Designing a minibinder against a UspA domain protein: what this site rewards

The residue to notice first is an arginine. It stands on a helix of the target, a UspA domain-containing protein from Actinomycetota, and offers a positive charge to any binder that covers the site. Around it lie a proline-rich loop, the exposed edge of a β-strand and a second helix.

Target: MKTIVLAYDESPEAGRALEKTVELAKVLSATVVVTSVAPVMHFAGRGIGPYDPADPPGRHRELAHDAVAILTEQGIVAKAVTALGEPGHTIVELADQEKAEMIVLGMSHHPHLSRIFGSVSEDVAHHAHCDVLLVH
Starting binder, 64 residues: EVFLSKDFKEALKNMTREELLDKLGEMPAKFAKEMKEAKSEEERKDVVEMFTQIYPLIIKYLAQ

Predicted structure:
Amino acid sequence: MKTIVLAYDESPEAGRALEKTVELAKVLSATVVVTSVAPVMHFAGRGIGPYDPADPPGRHRELAHDAVAILTEQGIVAKAVTALGEPGHTIVELADQEKAEMIVLGMSHHPHLSRIFGSVSEDVAHHAHCDVLLVH
Amino acid sequence: EVFLSKDFKEALKNMTREELLDKLGEMPAKFAKEMKEAKSEEERKDVVEMFTQIYPLIIKYLAQ
Repeated sequence: MKTIVLAYDESPEAGRALEKTVELAKVLSATVVVTSVAPVMHFAGRGIGPYDPADPPGRHRELAHDAVAILTEQGIVAKAVTALGEPGHTIVELADQEKAEMIVLGMSHHPHLSRIFGSVSEDVAHHAHCDVLLVH
Repeated sequence: EVFLSKDFKEALKNMTREELLDKLGEMPAKFAKEMKEAKSEEERKDVVEMFTQIYPLIIKYLAQ
């Protein structure tokens, strides 16, 4: 059984990543784990809060389930995983736990809302233990 | 399903006692709000799972 981890958000790049994941999952007969990561917020010289109040877990939960609904309509076995942590590390950690053969994510460029998507793709590409597909 | 990364757990562990107590005090209202906002049974299960995973960690770290 092949497993693809899709890191998902509401950007146009993530939408294209979802479309690519549909294509790949059908060809590979893969199951899909959709994740959206609520980032841990860092304060200068202080401990970390559990999540960024401007980017709460509830929105990430909704996004992951929305993507699973799309995949399921296409006949693909999928599950939603809402994750909390540093996004790049968390995606890699989840992919390792799921024994994924591939991580698919979009090249995000949301500079005014969140920086996590731009640096996330670089972090995943550097640290993943499986193939990484970056979708533009 | 809900996944708490290692760095999230470490961040929670490294909070001060006052910060942990503040988080603990906020959680009932946050839980109720997220349950009301969840749009499906699947989302409600995830809300329950998230709080079920986080509450014991806060209590554990307060006891140290």

That arginine is R61. Near it on the same helix are P57, E62 and H65. The loop carries G49, P50 and Y51, the strand edge runs from K79 to G85, and the second helix presents T90, E93, L94 and Q97. In the starting binder, E1 and F3 pair with the strand through their backbones, F8 sits on V40, P50 and L84, and E34 forms a salt bridge with R61. The structures and binding effects described here are all computed; plausible as they may be, nothing has been measured.

Each design below is compared with the parent, meaning the best design so far.

1. The first design combines K23V, K30H and E43M, and it is predicted to strengthen binding, so it becomes the parent. Positions 23 and 30 are on the binder's second helix, and position 43 is on its third. K23 has no steady contact with the target, while V23 packs against G49 and P50. H30 makes only marginal contact with G49 and Y51, much as K30 does with Y51. M43 keeps E43's contacts with R61 and H65 and adds E62. A likely reason is that the nonpolar V23 suits the proline surface better than a charged lysine, though the three mutations are not separated.

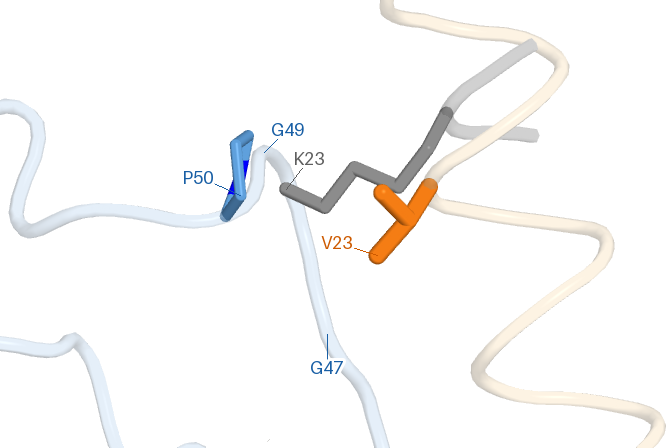
Close-up of K23V, with target residues G47, G49 and P50. Here and below, any dashes link polar atoms that lie close in one sampled model; the text counts only contacts that most of the models share.

2. This design carries D22T and E26N on the second helix and V47Q on the third. It is disfavored by the calculation, and the parent stays. The contacts don't say why. T22 packs on G47, which D22 only grazes. N26 gives up E26's packing on I48 but hydrogen-bonds to the backbone of G47. Q47 still packs on R61 and adds a hydrogen bond to it. On paper that is a gain, a reminder that a longer contact list need not mean stronger predicted binding.

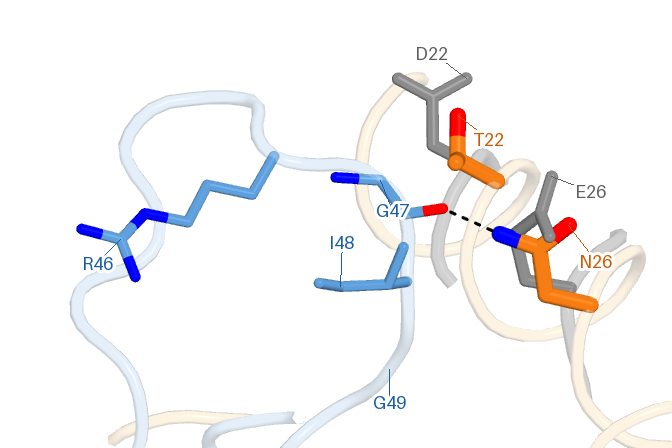
Close-up of E26N and D22T, with target residues R46, G47, I48 and G49.

3. S5V, E34L and F51H together are predicted to weaken binding greatly, so the parent is kept. In the parent, S5 pairs with L84 through its backbone, and its side chain hydrogen-bonds to T90 and to the backbone of L84. E34 holds R61 in a salt bridge and hydrogen-bonds to Y51, while F51 has only slight contact with Y51. The model gives no reliable placement for the variant, so its new contacts can't be read. Valine and leucine side chains cannot form the hydrogen bonds or the salt bridge they replace, which probably contributes.

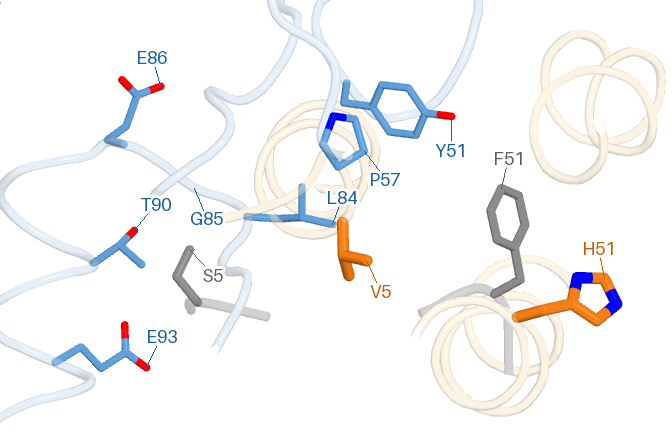
Close-up of S5V and F51H, the variant laid onto the earlier design's pose, with target residues Y51, P57, L84, G85, E86, T90 and E93.

4. With E1L and F3V, both on the binder's strand, the calculation strongly disfavors the design, and the parent remains. The backbone pairing with A80, T82 and L84 survives. What goes is the salt bridge from E1 to K79 and F3's packing on A83, T90, E93, L94 and Q97; V3 packs on V81 instead. S5 also loses its hydrogen bond to T90. Valine is probably too small to cover the surface that phenylalanine covers, but the lost salt bridge may matter as well.

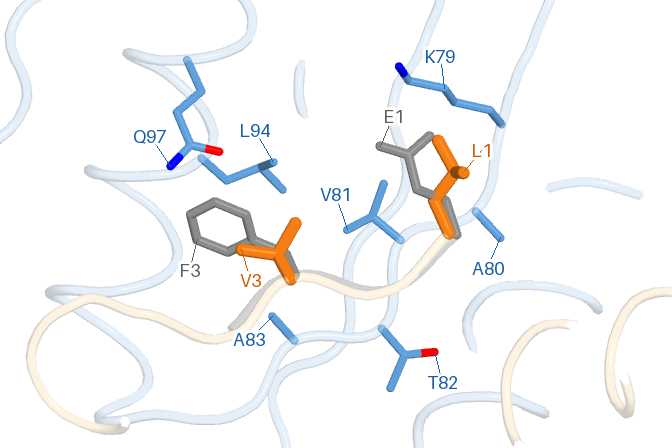
Close-up of F3V and E1L, with target residues K79, A80, V81, T82, A83, L94 and Q97.

5. F8L, V47K and I54P make a design predicted to weaken binding by a large margin; the parent is unchanged. F8, on the first helix, packs on V40, P50 and L84. V47 and I54, on the third, pack on R61 and P50 respectively. No trustworthy pose comes back for the variant, so the contacts of the new residues are unknown. One plausible problem is K47, which puts a positive charge near the positive R61, though any of the three could be to blame.

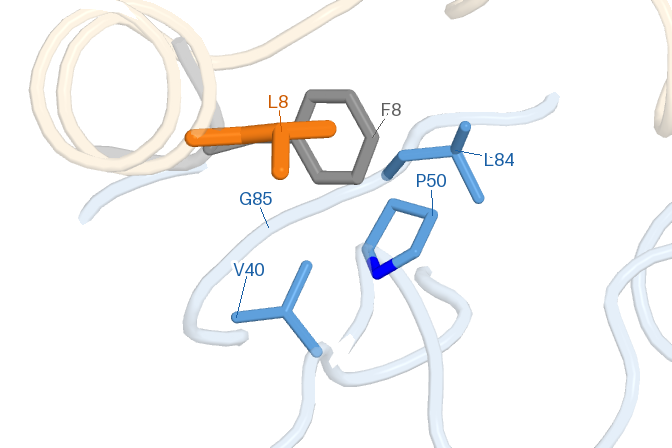
Close-up of F8L, with target residues V40, P50, L84 and G85.

6. Next come V2I, F3M and D7N, a set the calculation disfavors, so the parent holds its place. M3 keeps the backbone pairing and most of F3's packing but no longer reaches Q97. N7 retains D7's contacts with G85 and E86 and adds a hydrogen bond to T90, while position 2 makes only slight contact either way. Elsewhere M27 and H30 gain contact with P50, and D46 loses its packing on R61. The loss of an aromatic ring at position 3 may count here, but the contacts are too mixed to settle it.

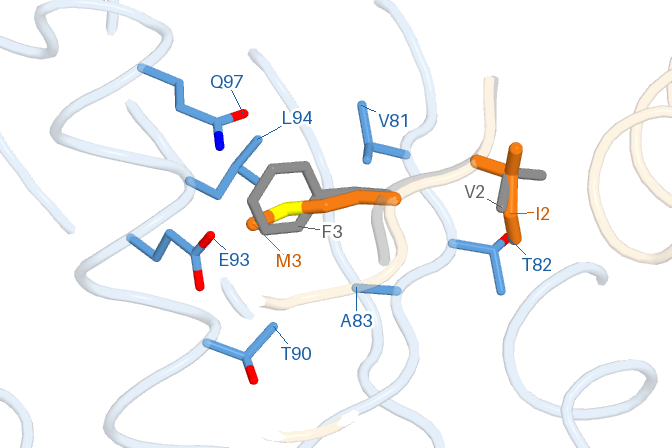
Close-up of F3M and V2I, with target residues V81, T82, A83, T90, E93, L94 and Q97.

7. D22E with E34A is predicted to weaken binding, and the parent stays. D22 only grazes G47, and E22 has no steady contact at all. The larger change is at position 34, where alanine removes both the salt bridge with R61 and the hydrogen bond to Y51. D7 also loses its packing on G85. The likeliest reason is that R61 is left without its partner at position 34, though D22E was not tested apart.

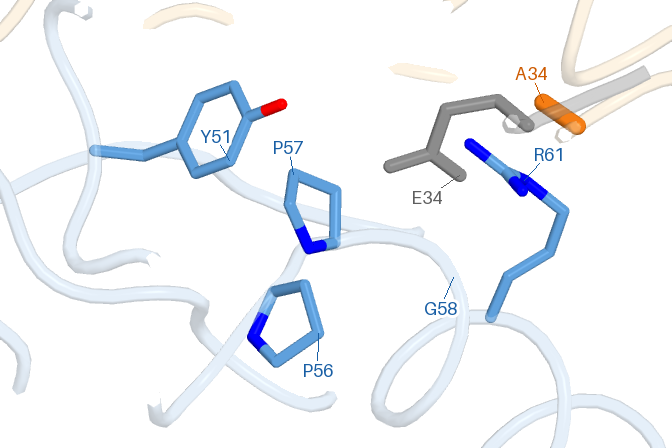
Close-up of E34A, with target residues Y51, P56, P57, G58 and R61.

8. The pair E19D and M43V is strongly disfavored by the calculation, leaving the parent in place. V43 still packs on R61, E62 and H65, just as M43 does, and position 19 has at most a marginal contact with F43. The visible losses are nearby: K39 drops its salt bridge with E62, and E42 no longer packs on H65. Valine's smaller side chain may fill this spot less well, but the contacts don't fully account for so large a drop.

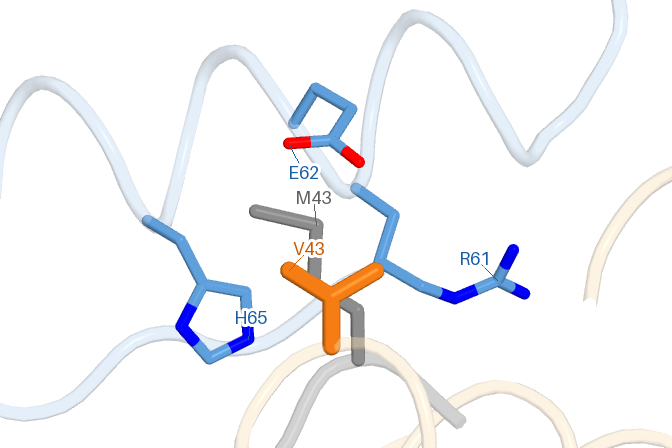
Close-up of M43V, with target residues R61, E62 and H65.

9. L4F, S5Y and F8Y are predicted to weaken binding severely, so the parent carries on. In the parent, L4 packs on L84, S5 forms its hydrogen bonds to L84 and T90, and F8 covers V40, P50 and L84. The variant has no dependable pose. Size is a reasonable suspect, since tyrosine is far bulkier than the serine it replaces at a closely contacted position, but the three mutations can't be told apart.

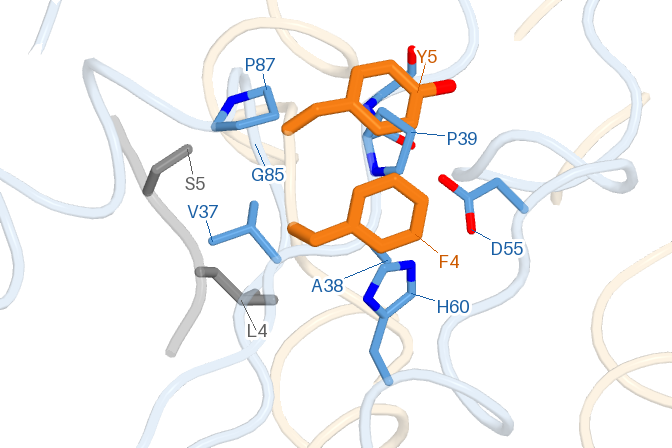
Close-up of S5Y and L4F, the variant laid onto the earlier design's pose, with target residues V37, A38, P39, V40, D55, H60, G85 and P87.

10. D46N, M50L and I54D, all on the third helix, give a design the calculation strongly disfavors. The parent is retained. There, D46 packs on R61 and hydrogen-bonds to H65, M50 packs on P57 and L84, and I54 packs on P50. The new contacts can't be resolved with confidence. Asparagine takes a negative charge away from R61's surroundings while aspartate puts one against a proline, and either could hurt.

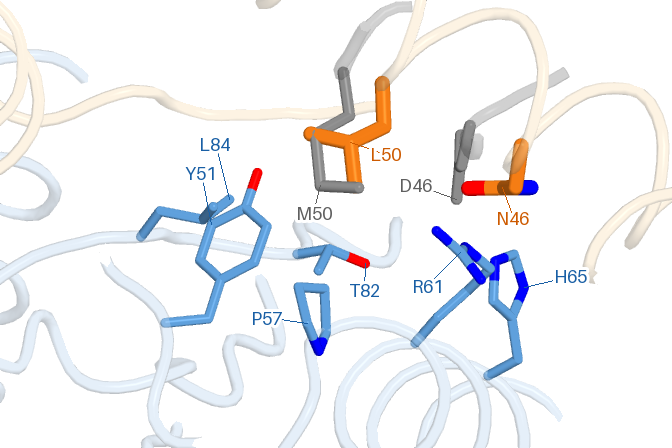
Close-up of M50L and D46N, with target residues Y51, P57, R61, H65, T82 and L84.

11. V2L and F3T are predicted to weaken binding by a wide margin, and the parent does not change. V2 touches V81 and T82 only lightly, whereas F3 is in extensive contact with A83, T90, E93, L94 and Q97. The variant's pose is too uncertain to show what replaces them. Threonine is small and partly polar, so it probably cannot stand in for the phenyl ring.

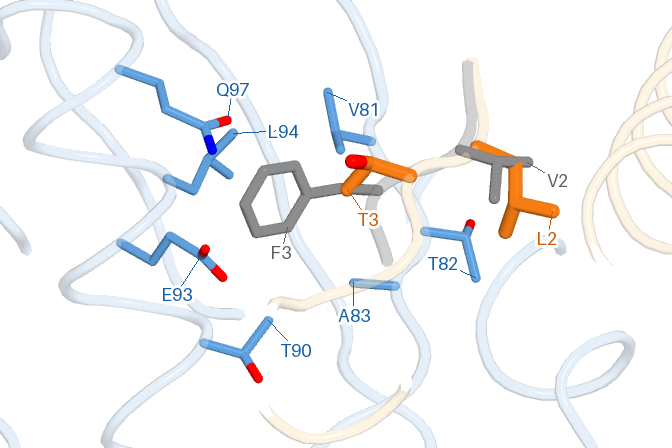
Close-up of F3T and V2L, with target residues V81, T82, A83, T90, E93, L94 and Q97.

12. In this design D46S and M50W come together, and the calculation strongly disfavors the result; the parent stays. S46 lacks the negative charge that D46 holds near R61, and W50 is much bulkier than the methionine that packs on P57 and L84. Either change could be responsible, and without a confident pose the two can't be weighed against each other.

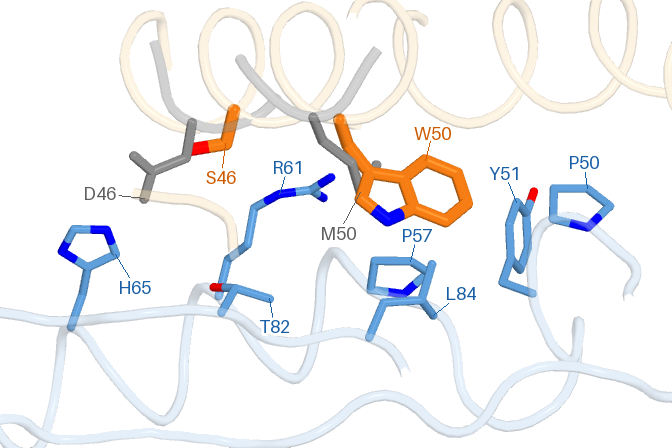
Close-up of M50W and D46S, with target residues P50, Y51, P57, R61, H65, T82 and L84.

13. F3E, E26L and E42Q are predicted to weaken binding greatly, so the parent is kept. E26 packs on I48 and E42 on H65, both modest contacts beside those of F3. The variant's own contacts can't be read reliably. A probable cause is E3, which swaps a ring for a negative charge next to the target's E93.

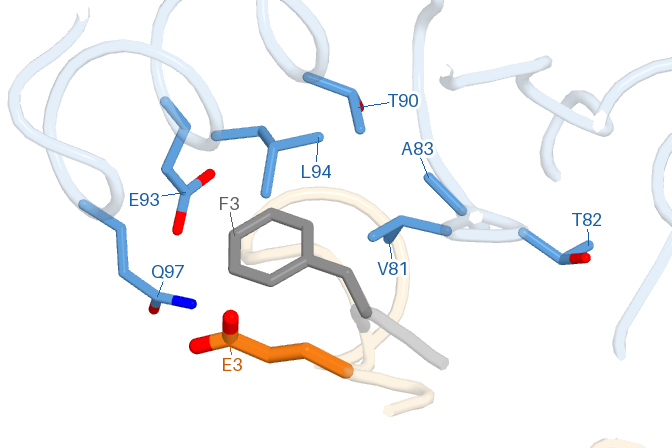
Close-up of F3E, the variant laid onto the earlier design's pose, with target residues V81, T82, A83, T90, E93, L94 and Q97.

14. V2I, V23M and F51V form a design disfavored by the calculation, and the parent survives it. M23 packs on the same G49 and P50 as V23. I2 remains a light contact, and V51 loses the slight touch F51 has with Y51. D7 also lets go of G85, and E42 of H65. These losses are small and scattered, and they don't single out a cause.

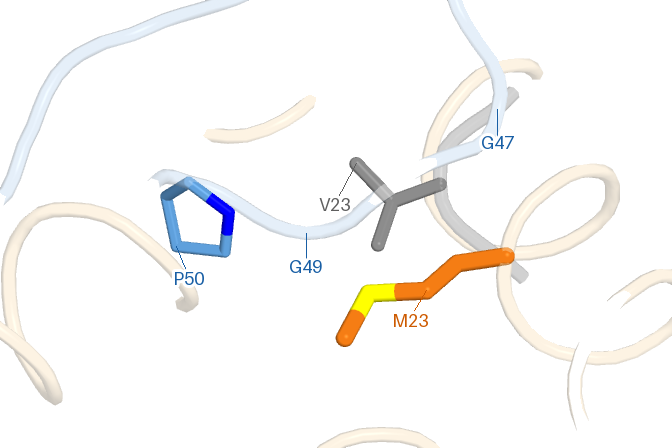
Close-up of V23M, with target residues G47, G49 and P50.

15. D7S and D46E are predicted to strengthen binding, and this design becomes the parent. S7 keeps the side-chain hydrogen bond to the backbone of E86 but no longer packs on G85. E46 still packs on R61 and hydrogen-bonds to H65, and it adds a salt bridge with R61. M27 now packs on P50 and E34 on P57, while V47 loses its packing on R61. The new opposite-charge pairing at R61 is a likely contributor, though D7S shares the result.

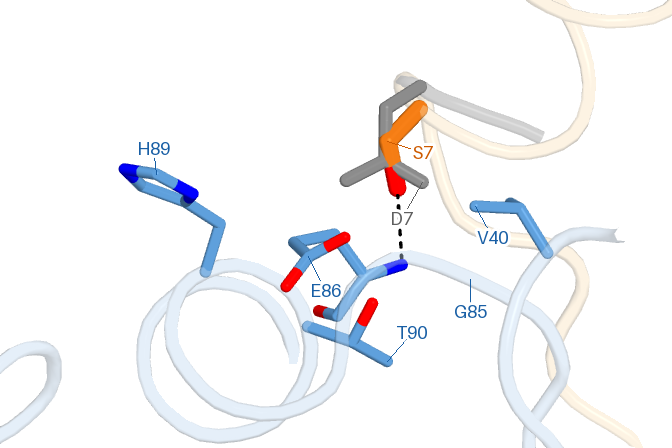
Close-up of D7S, with target residues V40, G85, E86, H89 and T90.

16. A11Y, F51M and P56A are favored by the calculation, so this design takes over as the parent. On the first helix, A11 packs only on V40. Y11 reaches V40, M41 and P50, and its side chain hydrogen-bonds to the backbone of G49. M51 packs on Y51 as F51 does, and position 56 has no steady contact before or after. L4 loses its packing on L84, and M15 its packing on F43. Tyrosine's larger aromatic side chain probably explains much of the gain, but the mutations arrive together.

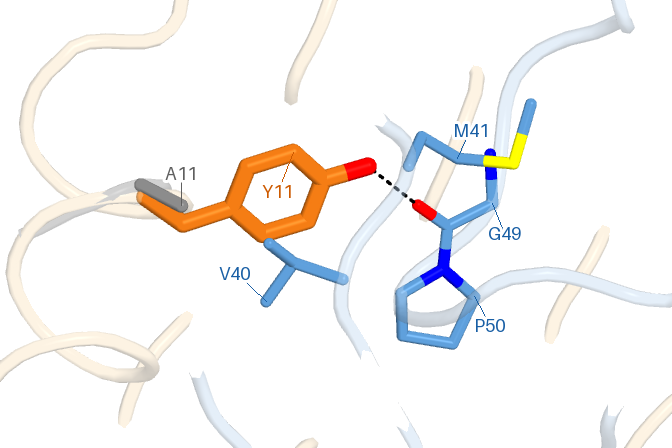
Close-up of A11Y, with target residues V40, M41, G49 and P50.

17. E34R, K39F and V47L are predicted to weaken binding severely, and the parent stands. E34 now packs on P57, hydrogen-bonds to the backbone of G58 and keeps its salt bridge with R61. K39 has a salt bridge of its own, with E62, and V47 only grazes R61. The variant's pose is not reliable. Arginine at 34 would set two positive charges near each other, a likely penalty, and phenylalanine at 39 cannot pair with E62.

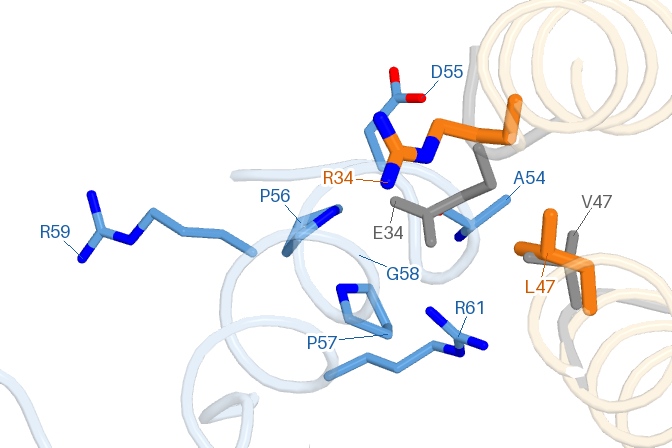
Close-up of E34R and V47L, with target residues A54, D55, P56, P57, G58, R59 and R61.

18. F3Q, S7R and E34I are strongly disfavored by the calculation, and the parent is unchanged. The mutations replace F3's broad packing, S7's hydrogen bond to the backbone of E86 and E34's salt bridge with R61. No confident arrangement emerges for the new side chains. Isoleucine has no charge to offer R61 and glutamine no ring to offer the second helix, so both probably hurt.

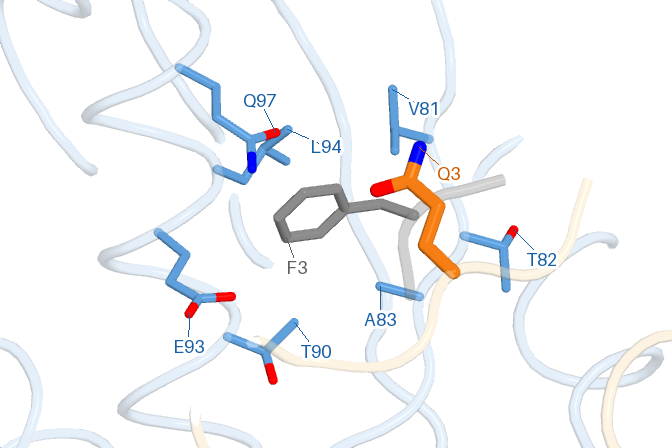
Close-up of F3Q, with target residues V81, T82, A83, T90, E93, L94 and Q97.

The best design overall is the one from paragraph 16, which carries K23V, K30H, E43M, D7S, D46E, A11Y, F51M and P56A. It is predicted to bind far more strongly than the starting binder.

Final binder: EVFLSKSFKEYLKNMTREELLDVLGEMPAHFAKEMKEAKSEEMRKEVVEMMTQIYALIIKYLAQ

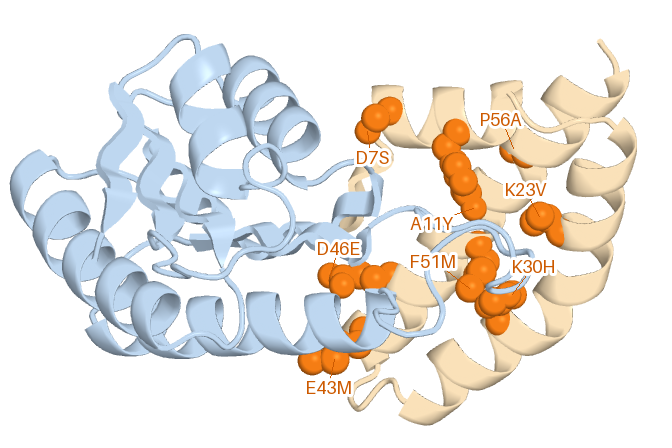
The whole final complex, target in pale blue and binder in pale orange, with the side chains that differ from the start shown as orange spheres.

What does this target want from a binder? The predictions most consistently favor phenylalanine at position 3, where it pairs with the strand and packs against T90, E93, L94 and Q97. Valine, methionine, threonine, glutamate and glutamine all appear there in designs predicted to be weaker, though never alone. R61 wants negative charge. Glutamate at 34 is the steadiest choice, since leucine, alanine, arginine and isoleucine all come with predicted losses, and glutamate at 46 looks better than aspartate, with the caveat that D7S came with it.

Around P50, the predictions favor nonpolar or aromatic side chains: F8, Y11, V23 and I54. At 43 and 50, on the third helix, methionine is the best residue tried. Serine at 5 suits its closely bonded spot, and both valine and tyrosine there belong to designs that fare badly. Lysine at 39 is worth keeping for its salt bridge with E62.

The things to avoid are positive charge facing R61, a small or polar residue at position 3, and proline or aspartate at 54. Most of these mutations were tested in groups, so the advice on any single position is a sound first guess, not a settled rule.